Side-chain choices in a minibinder for a UspA-like protein

An isoleucine on a target loop, with binder side chains clustered around it, is the landmark of this site. The target is a universal stress protein (UspA-like) from Coriobacteriia, and the binder is a helical minibinder of 64 residues.

Target sequence: MAFNNVLVPYDGSDHSKKALSTAVELVAALPDAKLTALTVVPAYRVETAGSFHDVETQGGVPAGIVEYDQYKQAVQLVLDKAKAEQVESIGDIMAPLGERAIVDAVAESSVVEGIVEYAEKHEVDLIVMGRRGLGAIRAMLGSVSYGVLHSTDISVMTVK

Starting binder: DPARAAMMAFMLEILIYLVKSFKREGNTERIEKLIAYMKSEGYGPEALAKIYDIVNRPIGELDQ

The predicted pose of the binder on its target:
């Protein structure tokens, strides 16, 4: 079995940097594979304009203040900024992969859901993540890595 | 709550962008409503100060 589409959840922590470096070494040995570093920004989910007052929608901002398209545009610009900051944080870690290296960012109310939904949408076949750094507990699997393992059938590699 | 704090910080960046957009349009009514919304949601003085800084900034300096 060859991996073709590898995902690394990345938050700039030492553990996520180590996971990314390990994934770069793996993907460098797989000439047809690509690697995505994904940052999930915790945010309220965006919904259709003019719908509802649901707490889970648009952070509760009333439609009379902000139109849906203005809100969507604002979210995308903030994501673009977060992505640019992550490119700077990553530095040269992904340089060996050249054009096979991708940096992306999404907004999602759950980091676990953001990782899994992105992976399924983009046909990711391996998720490489740190045991910690995406969670608080140093001696155990972090809550994010544990959640990912339980939420998808996609192969997961954890890096110490 | 750390999760709520993270969501409010991300939302603050969105609100900053929106205030700049409303200011360029001259839409002071929507700016006032957005500030009232921020107060009702529990944004503190530091977050409000960032918004008021933008409101008081000359339009030519909004991208600074």
């Amino acid at each position: 079995m060859a991996f073709n589409n590898v995902l690394v959840p990345y938050d700039g922590s030492d553990h996520s940097k180590k996971a990314l470096s390990t994934a770069v070494e793996l993907v460098a040995a797989l000439p047809d594979a690509k690697l995505t570093a994904l940052t999930v920004v915790p945010a309220y989910r965006v919904e259709t304009a003019g719908s509802f007052h649901d707490v889970e929608t648009q952070g509760g901002v009333p439609a009379g203040i902000v139109e849906y398209d203005q809100y969507k545009q604002a979210v995308q610009l903030v994501l673009d900024k977060a992505k640019a900051e992550q490119v700077e944080s990553i530095g040269d870690i992904m340089a060996p992969l050249g054009e096979r290296a991708i940096v992306d960012a999404v907004a999602e109310s759950s980091v676990v859901e953001g990782i899994v939904e992105y992976a399924e949408k983009h046909e990711v076949d391996l998720i490489v993540m740190g045991r910690r750094g995406l969670g608080a507990i140093r001696a155990m699997l972090g809550s994010v890595s544990y959640g990912v393992l339980h939420s998808t059938d996609i192969s997961v590699m954890t890096v110490k | 709550d750390p999760a709520r704090a993270a969501m409010m910080a991300f939302m603050l960046e969105i609100l900053i962008y929106l205030v700049k957009s409303f200011k360029r349009e001259g839409n002071t009514e929507r700016i006032e409503k957005l500030i009232a919304y921020m107060k009702s949601e529990g944004y503190g003085p530091e977050a409000l100060a960032k918004i008021y800084d933008i409101v008081n900034r000359p339009i030519g300096e909004l991208d600074q």

The binder's first helix lies along the target helix bearing Gln70, Tyr71 and Val78 and reaches target Pro42, while its second helix meets the loop around target Ile65. All structures and outcomes here come from computation, and none from an assay. Each mutant is made from the current lead, initially the starting binder.

1. Binder Arg30, on the second helix, touches target Ile65, forms a salt bridge with Glu67 and hydrogen-bonds to Gln70. Where does Arg30Trp land relative to the current lead? Below it, by prediction. The mutant has no reliable placement, but tryptophan cannot pair with a negative charge as arginine does, which may explain the loss.

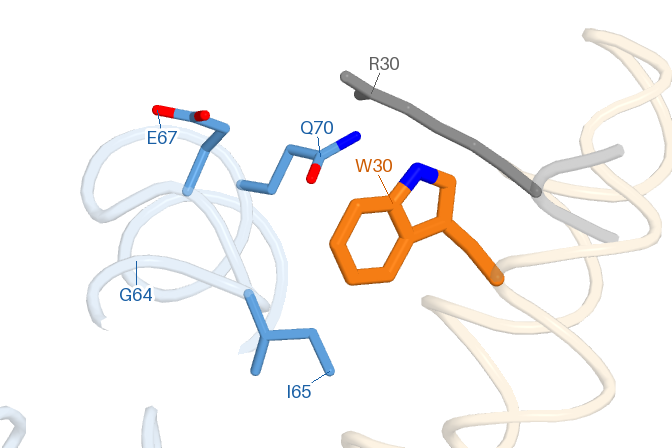
Arg30Trp beside target Ile65, Glu67 and Gln70, with the old side chain gray, the new one orange and target residues blue. Dashes in these pictures mark polar contacts in a single prediction; the description keeps to bonds found in a majority of the models.

2. Binder Lys50, on the third helix, has no lasting contact with the target. What is the predicted effect of Lys50Ala on binding? Neutral, so lysine stays. Alanine makes no steady contact either, which probably explains the tie, although binder Ser21 gains a hydrogen bond to target Gln70.

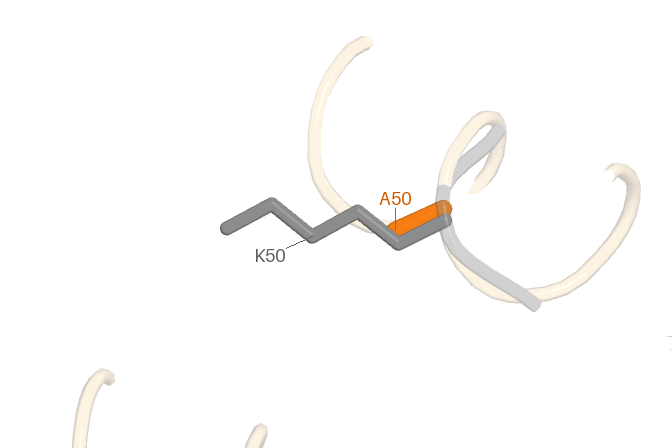
Lys50Ala, with no target residue near enough to draw.

3. Binder Phe10, on the first helix, rests against target Val41, Ala43, Val78 and Ala107. Would Phe10Trp be expected to raise or lower binding? Neither, and it is not kept. Tryptophan retains target Val41 and Val78 and trades the others for Pro42 and Ala82, apparently an even exchange.

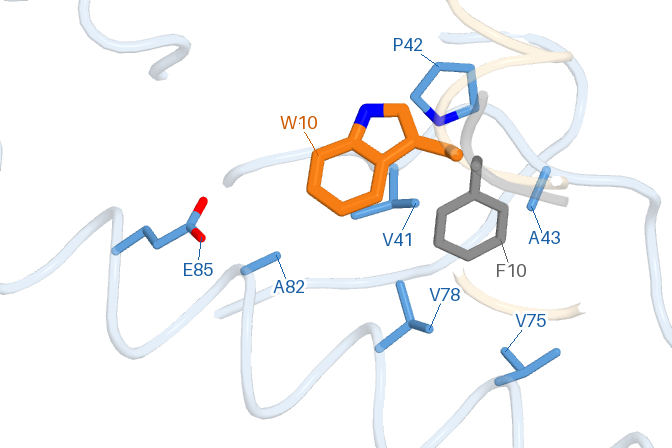
Phe10Trp among target Val41, Pro42, Val78 and Ala82.

4. Binder Leu15, on the first helix, makes no consistent target contact. Is Leu15Tyr a neutral change? No, it is predicted to help, and it becomes the current lead. Tyrosine reaches target Val61, and binder Phe22 now meets target Gln70. The longer aromatic side chain seems to cover nonpolar surface beyond leucine's reach.

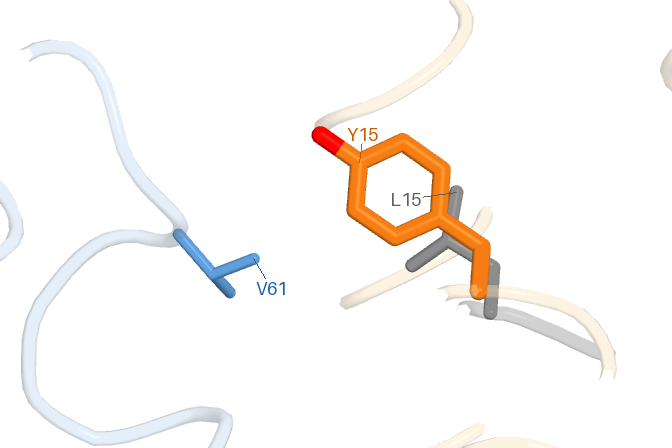
Leu15Tyr next to target Val61.

5. On the first helix, binder Ala6 grazes target Pro42, and binder Tyr17 lies over target Ala74, Leu77 and Val78. Where does Ala6Leu/Tyr17Arg land? Above the current lead in the prediction, so both mutations carry forward. Leu6 sits more fully against target Pro42. Arg17 keeps target Ala74 and Leu77 but brings its positive charge near Lys81, and binder Glu13 loses target Val78. Better burial of the proline could outweigh those costs, but neither mutation is tested alone.

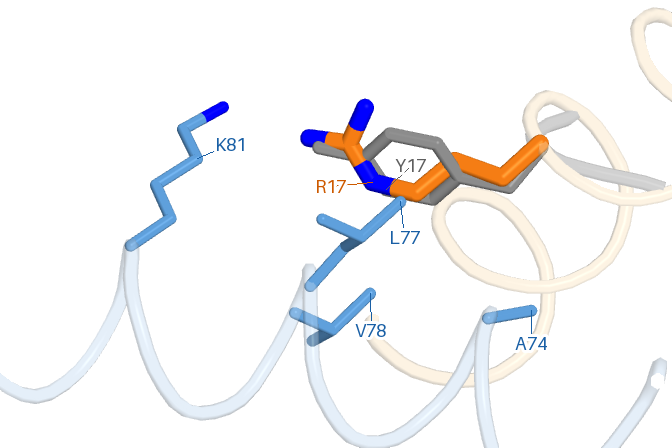
Tyr17Arg near target Ala74, Leu77, Val78 and Lys81.

6. Binder Leu6 now leans on target Pro42. What does Leu6Trp do to predicted binding? The effect is negative, and leucine stays. Tryptophan touches target Val111 as well as Pro42, so the contacts do not explain the drop. The rigid ring may simply fit less comfortably.

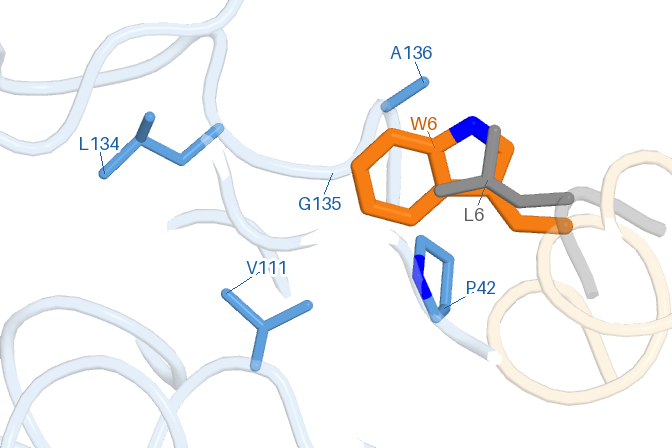
Leu6Trp with target Pro42, Val111 and Leu134.

7. In the current lead, binder Phe10 contacts target Val41 and Pro42. Should Phe10Ser raise or lower predicted binding? Lower it, by a wide margin. No dependable bound arrangement emerges, which suggests that this particular design relies on the ring's nonpolar contact.

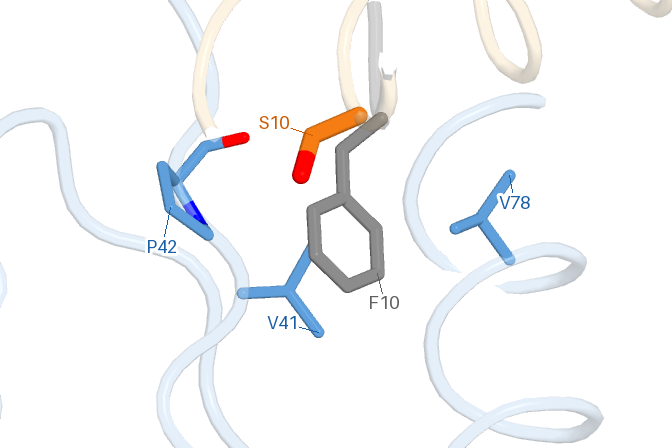
Phe10Ser laid onto the earlier design's pose, near target Val41, Pro42 and Val78.

8. Binder Phe10 therefore remains against target Val41 and Pro42. Is Phe10Glu neutral? No, it is predicted to be strongly detrimental. The binder's position is again uncertain. Glutamate removes the ring and would put a charge on nonpolar surface, where shedding water is likely costly.

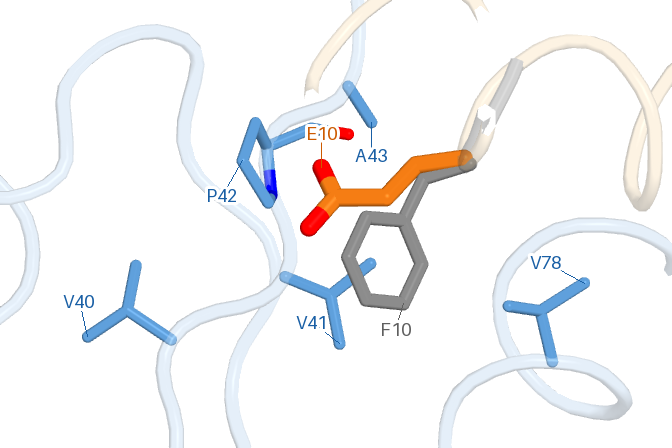
Phe10Glu superimposed on the earlier pose, beside target Val41, Pro42, Ala43 and Val78.

9. Binder Lys33, on the second helix, only brushes target Gly64 and Ile65. Where does Lys33Arg land? On par in the prediction, so lysine is retained. Arginine hydrogen-bonds to the backbone of target Gly64 and lies against Ile65, while binder Tyr37 gives up target Ile65 and gains Gly60. These gains and losses may cancel.

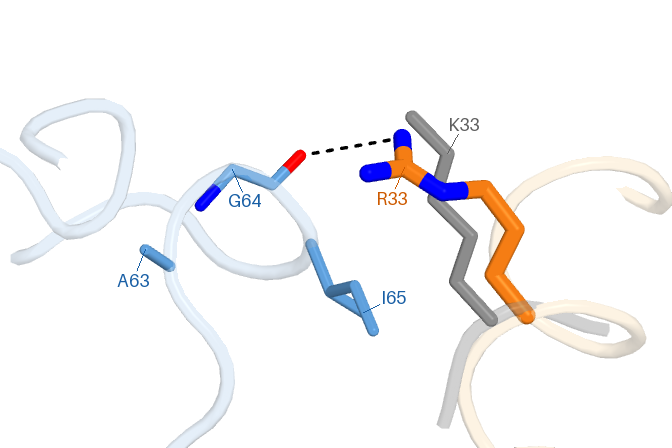
Lys33Arg alongside target Ala63, Gly64 and Ile65.

10. Binder Glu25, late in the first helix, hydrogen-bonds to target Gln70. What is the computed effect of Glu25Tyr? Sharply negative. The mutant cannot be placed with confidence. A carboxylate readily accepts a hydrogen bond from glutamine's amide, and the bulky phenol probably cannot reproduce that geometry.

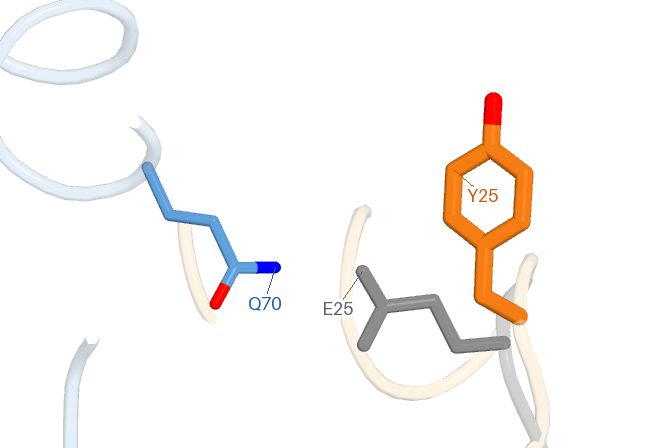
Glu25Tyr overlaid on the earlier pose, with target Gln70.

11. With binder Glu25 still bonded to target Gln70, would Glu25Met be expected to raise or lower binding? Lower it greatly, again without a trustworthy complex. Methionine is flexible and close to glutamate in size, so the two mutants together point to loss of the carboxylate more than to bulk.

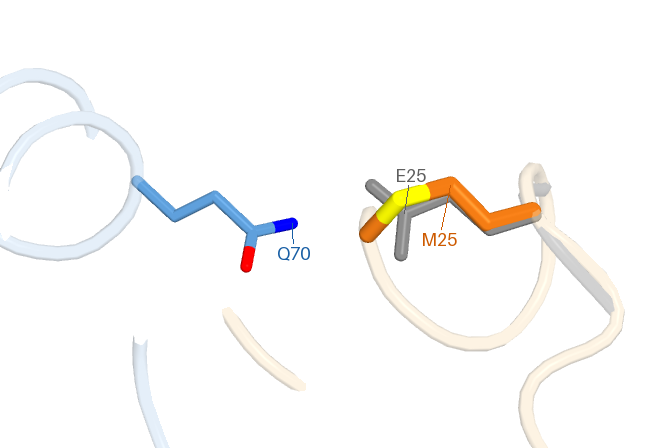
Glu25Met overlaid on the earlier pose, near target Gln70.

12. Binder Met11, on the first helix, nestles among target Ala43, Tyr44 and Tyr71. Is Met11Glu neutral? No, it is modelled as detrimental. Glutamate keeps target Ala43 and Tyr44 and hydrogen-bonds to the latter's backbone, but loses Tyr71. Binder Mе7's contact with target Ala43 also disappears. The new bond apparently does not repay the lost nonpolar contact.

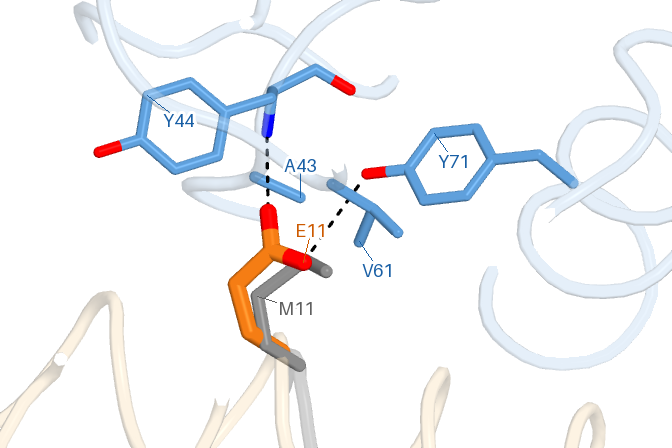
Met11Glu among target Ala43, Tyr44, Val61 and Tyr71.

13. Binder Lys33 still skims target Gly64 and Ile65. Where does Lys33His land? Far below the current lead, by prediction. Histidine settles against target Ile65, and the binder shifts on the target. Since arginine is tolerated, a long, flexible, positive side chain may suit this spot, though the contacts alone do not explain so large a drop.

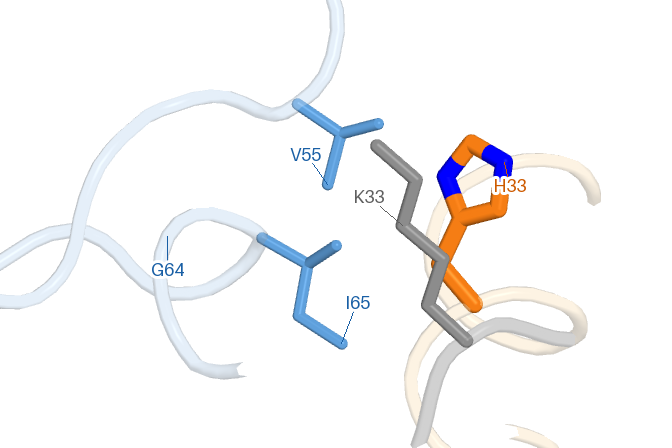
Lys33His near target Val55, Gly64 and Ile65.

14. Binder Phe10 touches target Val41 and Pro42, and binder Leu34, on the second helix, touches target Ile65. What is the predicted effect of Phe10Trp/Leu34Ala? Neutral, and neither mutation is kept. Tryptophan adds target Val78 and Ala82, alanine hardly reaches Ile65, and binder Glu13 regains target Val78. A gain may offset a loss, or both mutations may matter little, as Phe10Trp did in the starting binder.

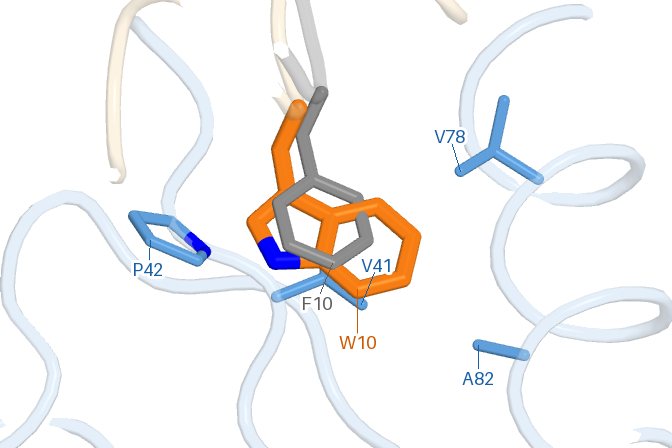
Phe10Trp with target Val41, Pro42, Val78 and Ala82.

15. Binder Arg17 lies on target Ala74 and Leu77, close to Lys81. Would Arg17Glu be expected to raise or lower binding? Raise it, and this mutant becomes the current lead. Glutamate keeps the same nonpolar contacts without placing a positive charge beside the lysine, so relief of repulsion is the likely reason. Binder Glu13 regains target Val78 but loses its salt bridge to Lys81.

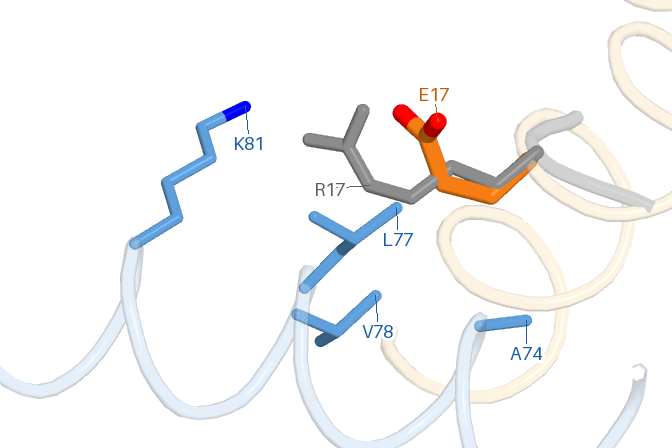
Arg17Glu beside target Ala74, Leu77 and Lys81.

16. With Glu17 in the binder, its Phe10 still rests on target Val41 and Pro42. Is Phe10Ser neutral here? No, it is predicted to be beneficial, and it is kept. Serine touches only target Pro42, while binder Arg30, Lys33 and Tyr37 gain contact with target Glu67, Ile65 and Gly60, respectively. The smaller residue may let the second helix settle closer. Only position 17 separates this design from mutant 7, so perhaps the ring becomes dispensable once the repulsion is gone.

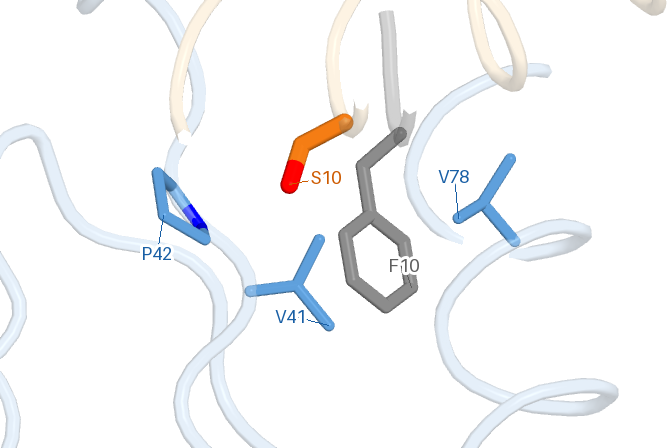
Phe10Ser near target Val41, Pro42 and Val78.

17. On the first helix, binder Met11 contacts target Ala43, Tyr44 and Tyr71, and binder Leu18 contacts target Val66, Gln70, Tyr71 and Ala74. Where does Met11Leu/Leu18Thr land? Far below the current lead in the prediction. Leu11 keeps only target Tyr44 and Thr18 only target Val66, although binder Ser10 gains a hydrogen bond to the backbone of target Pro42. Uncovering target Tyr71 is a plausible cause, but the loss cannot be assigned to either mutation.

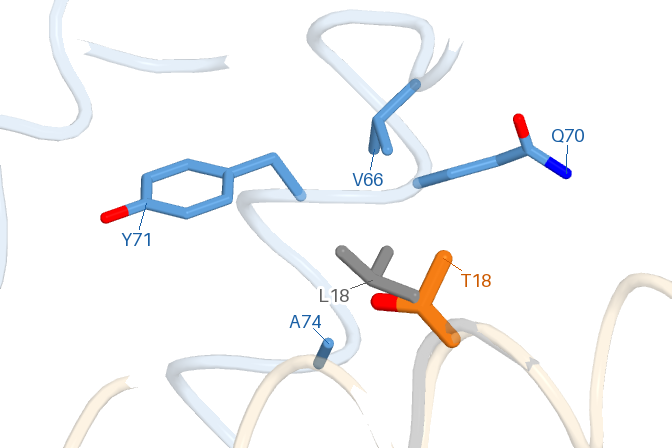
Leu18Thr among target Val66, Gln70, Tyr71 and Ala74.

The best design overall is mutant 16, which carries Ala6Leu/Phe10Ser/Leu15Tyr/Tyr17Glu relative to the start. It is predicted to bind far better than the starting binder, with a confidently modelled interface.

Final binder: DPARALMMASMLEIYIELVKSFKREGNTERIEKLIAYMKSEGYGPEALAKIYDIVNRPIGELDQ

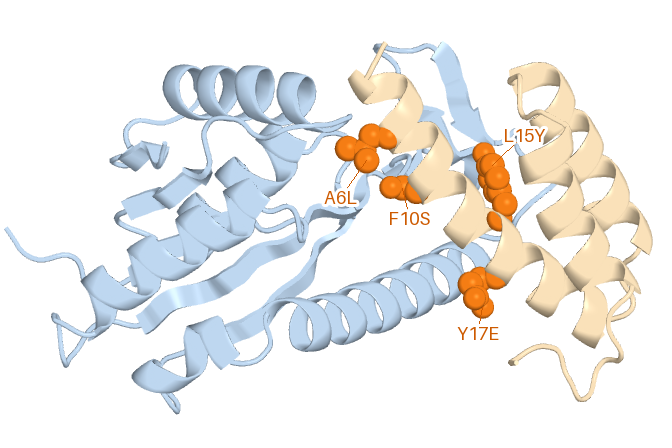
The final complex, with the target pale blue, the binder pale orange and side chains that differ from the start as orange spheres.

The predictions favor a nonpolar face on the binder's first helix: Met11, Ile14 and Leu18 around target Tyr71, Leu6 and Met7 at target Pro42, and Tyr15 reaching target Val61. They also favor specific polar partners, with binder Glu25 at target Gln70 and binder Arg30 at target Glu67. At the loop around target Ile65, which binder Leu34 and Tyr37 help cover, position 33 does equally well with lysine or arginine. Near target Lys81, binder position 17 does better with glutamate than arginine. Position 10 depends on that choice, faring better as an aromatic residue alongside Arg17 and as serine alongside Glu17.

The predictions disfavor tryptophan at binder position 6 or 30, histidine at 33, glutamate at 11 (or at 10, tried only with Arg17), loss of the carboxylate at 25, and shortening the side chains at 11 and 18 together.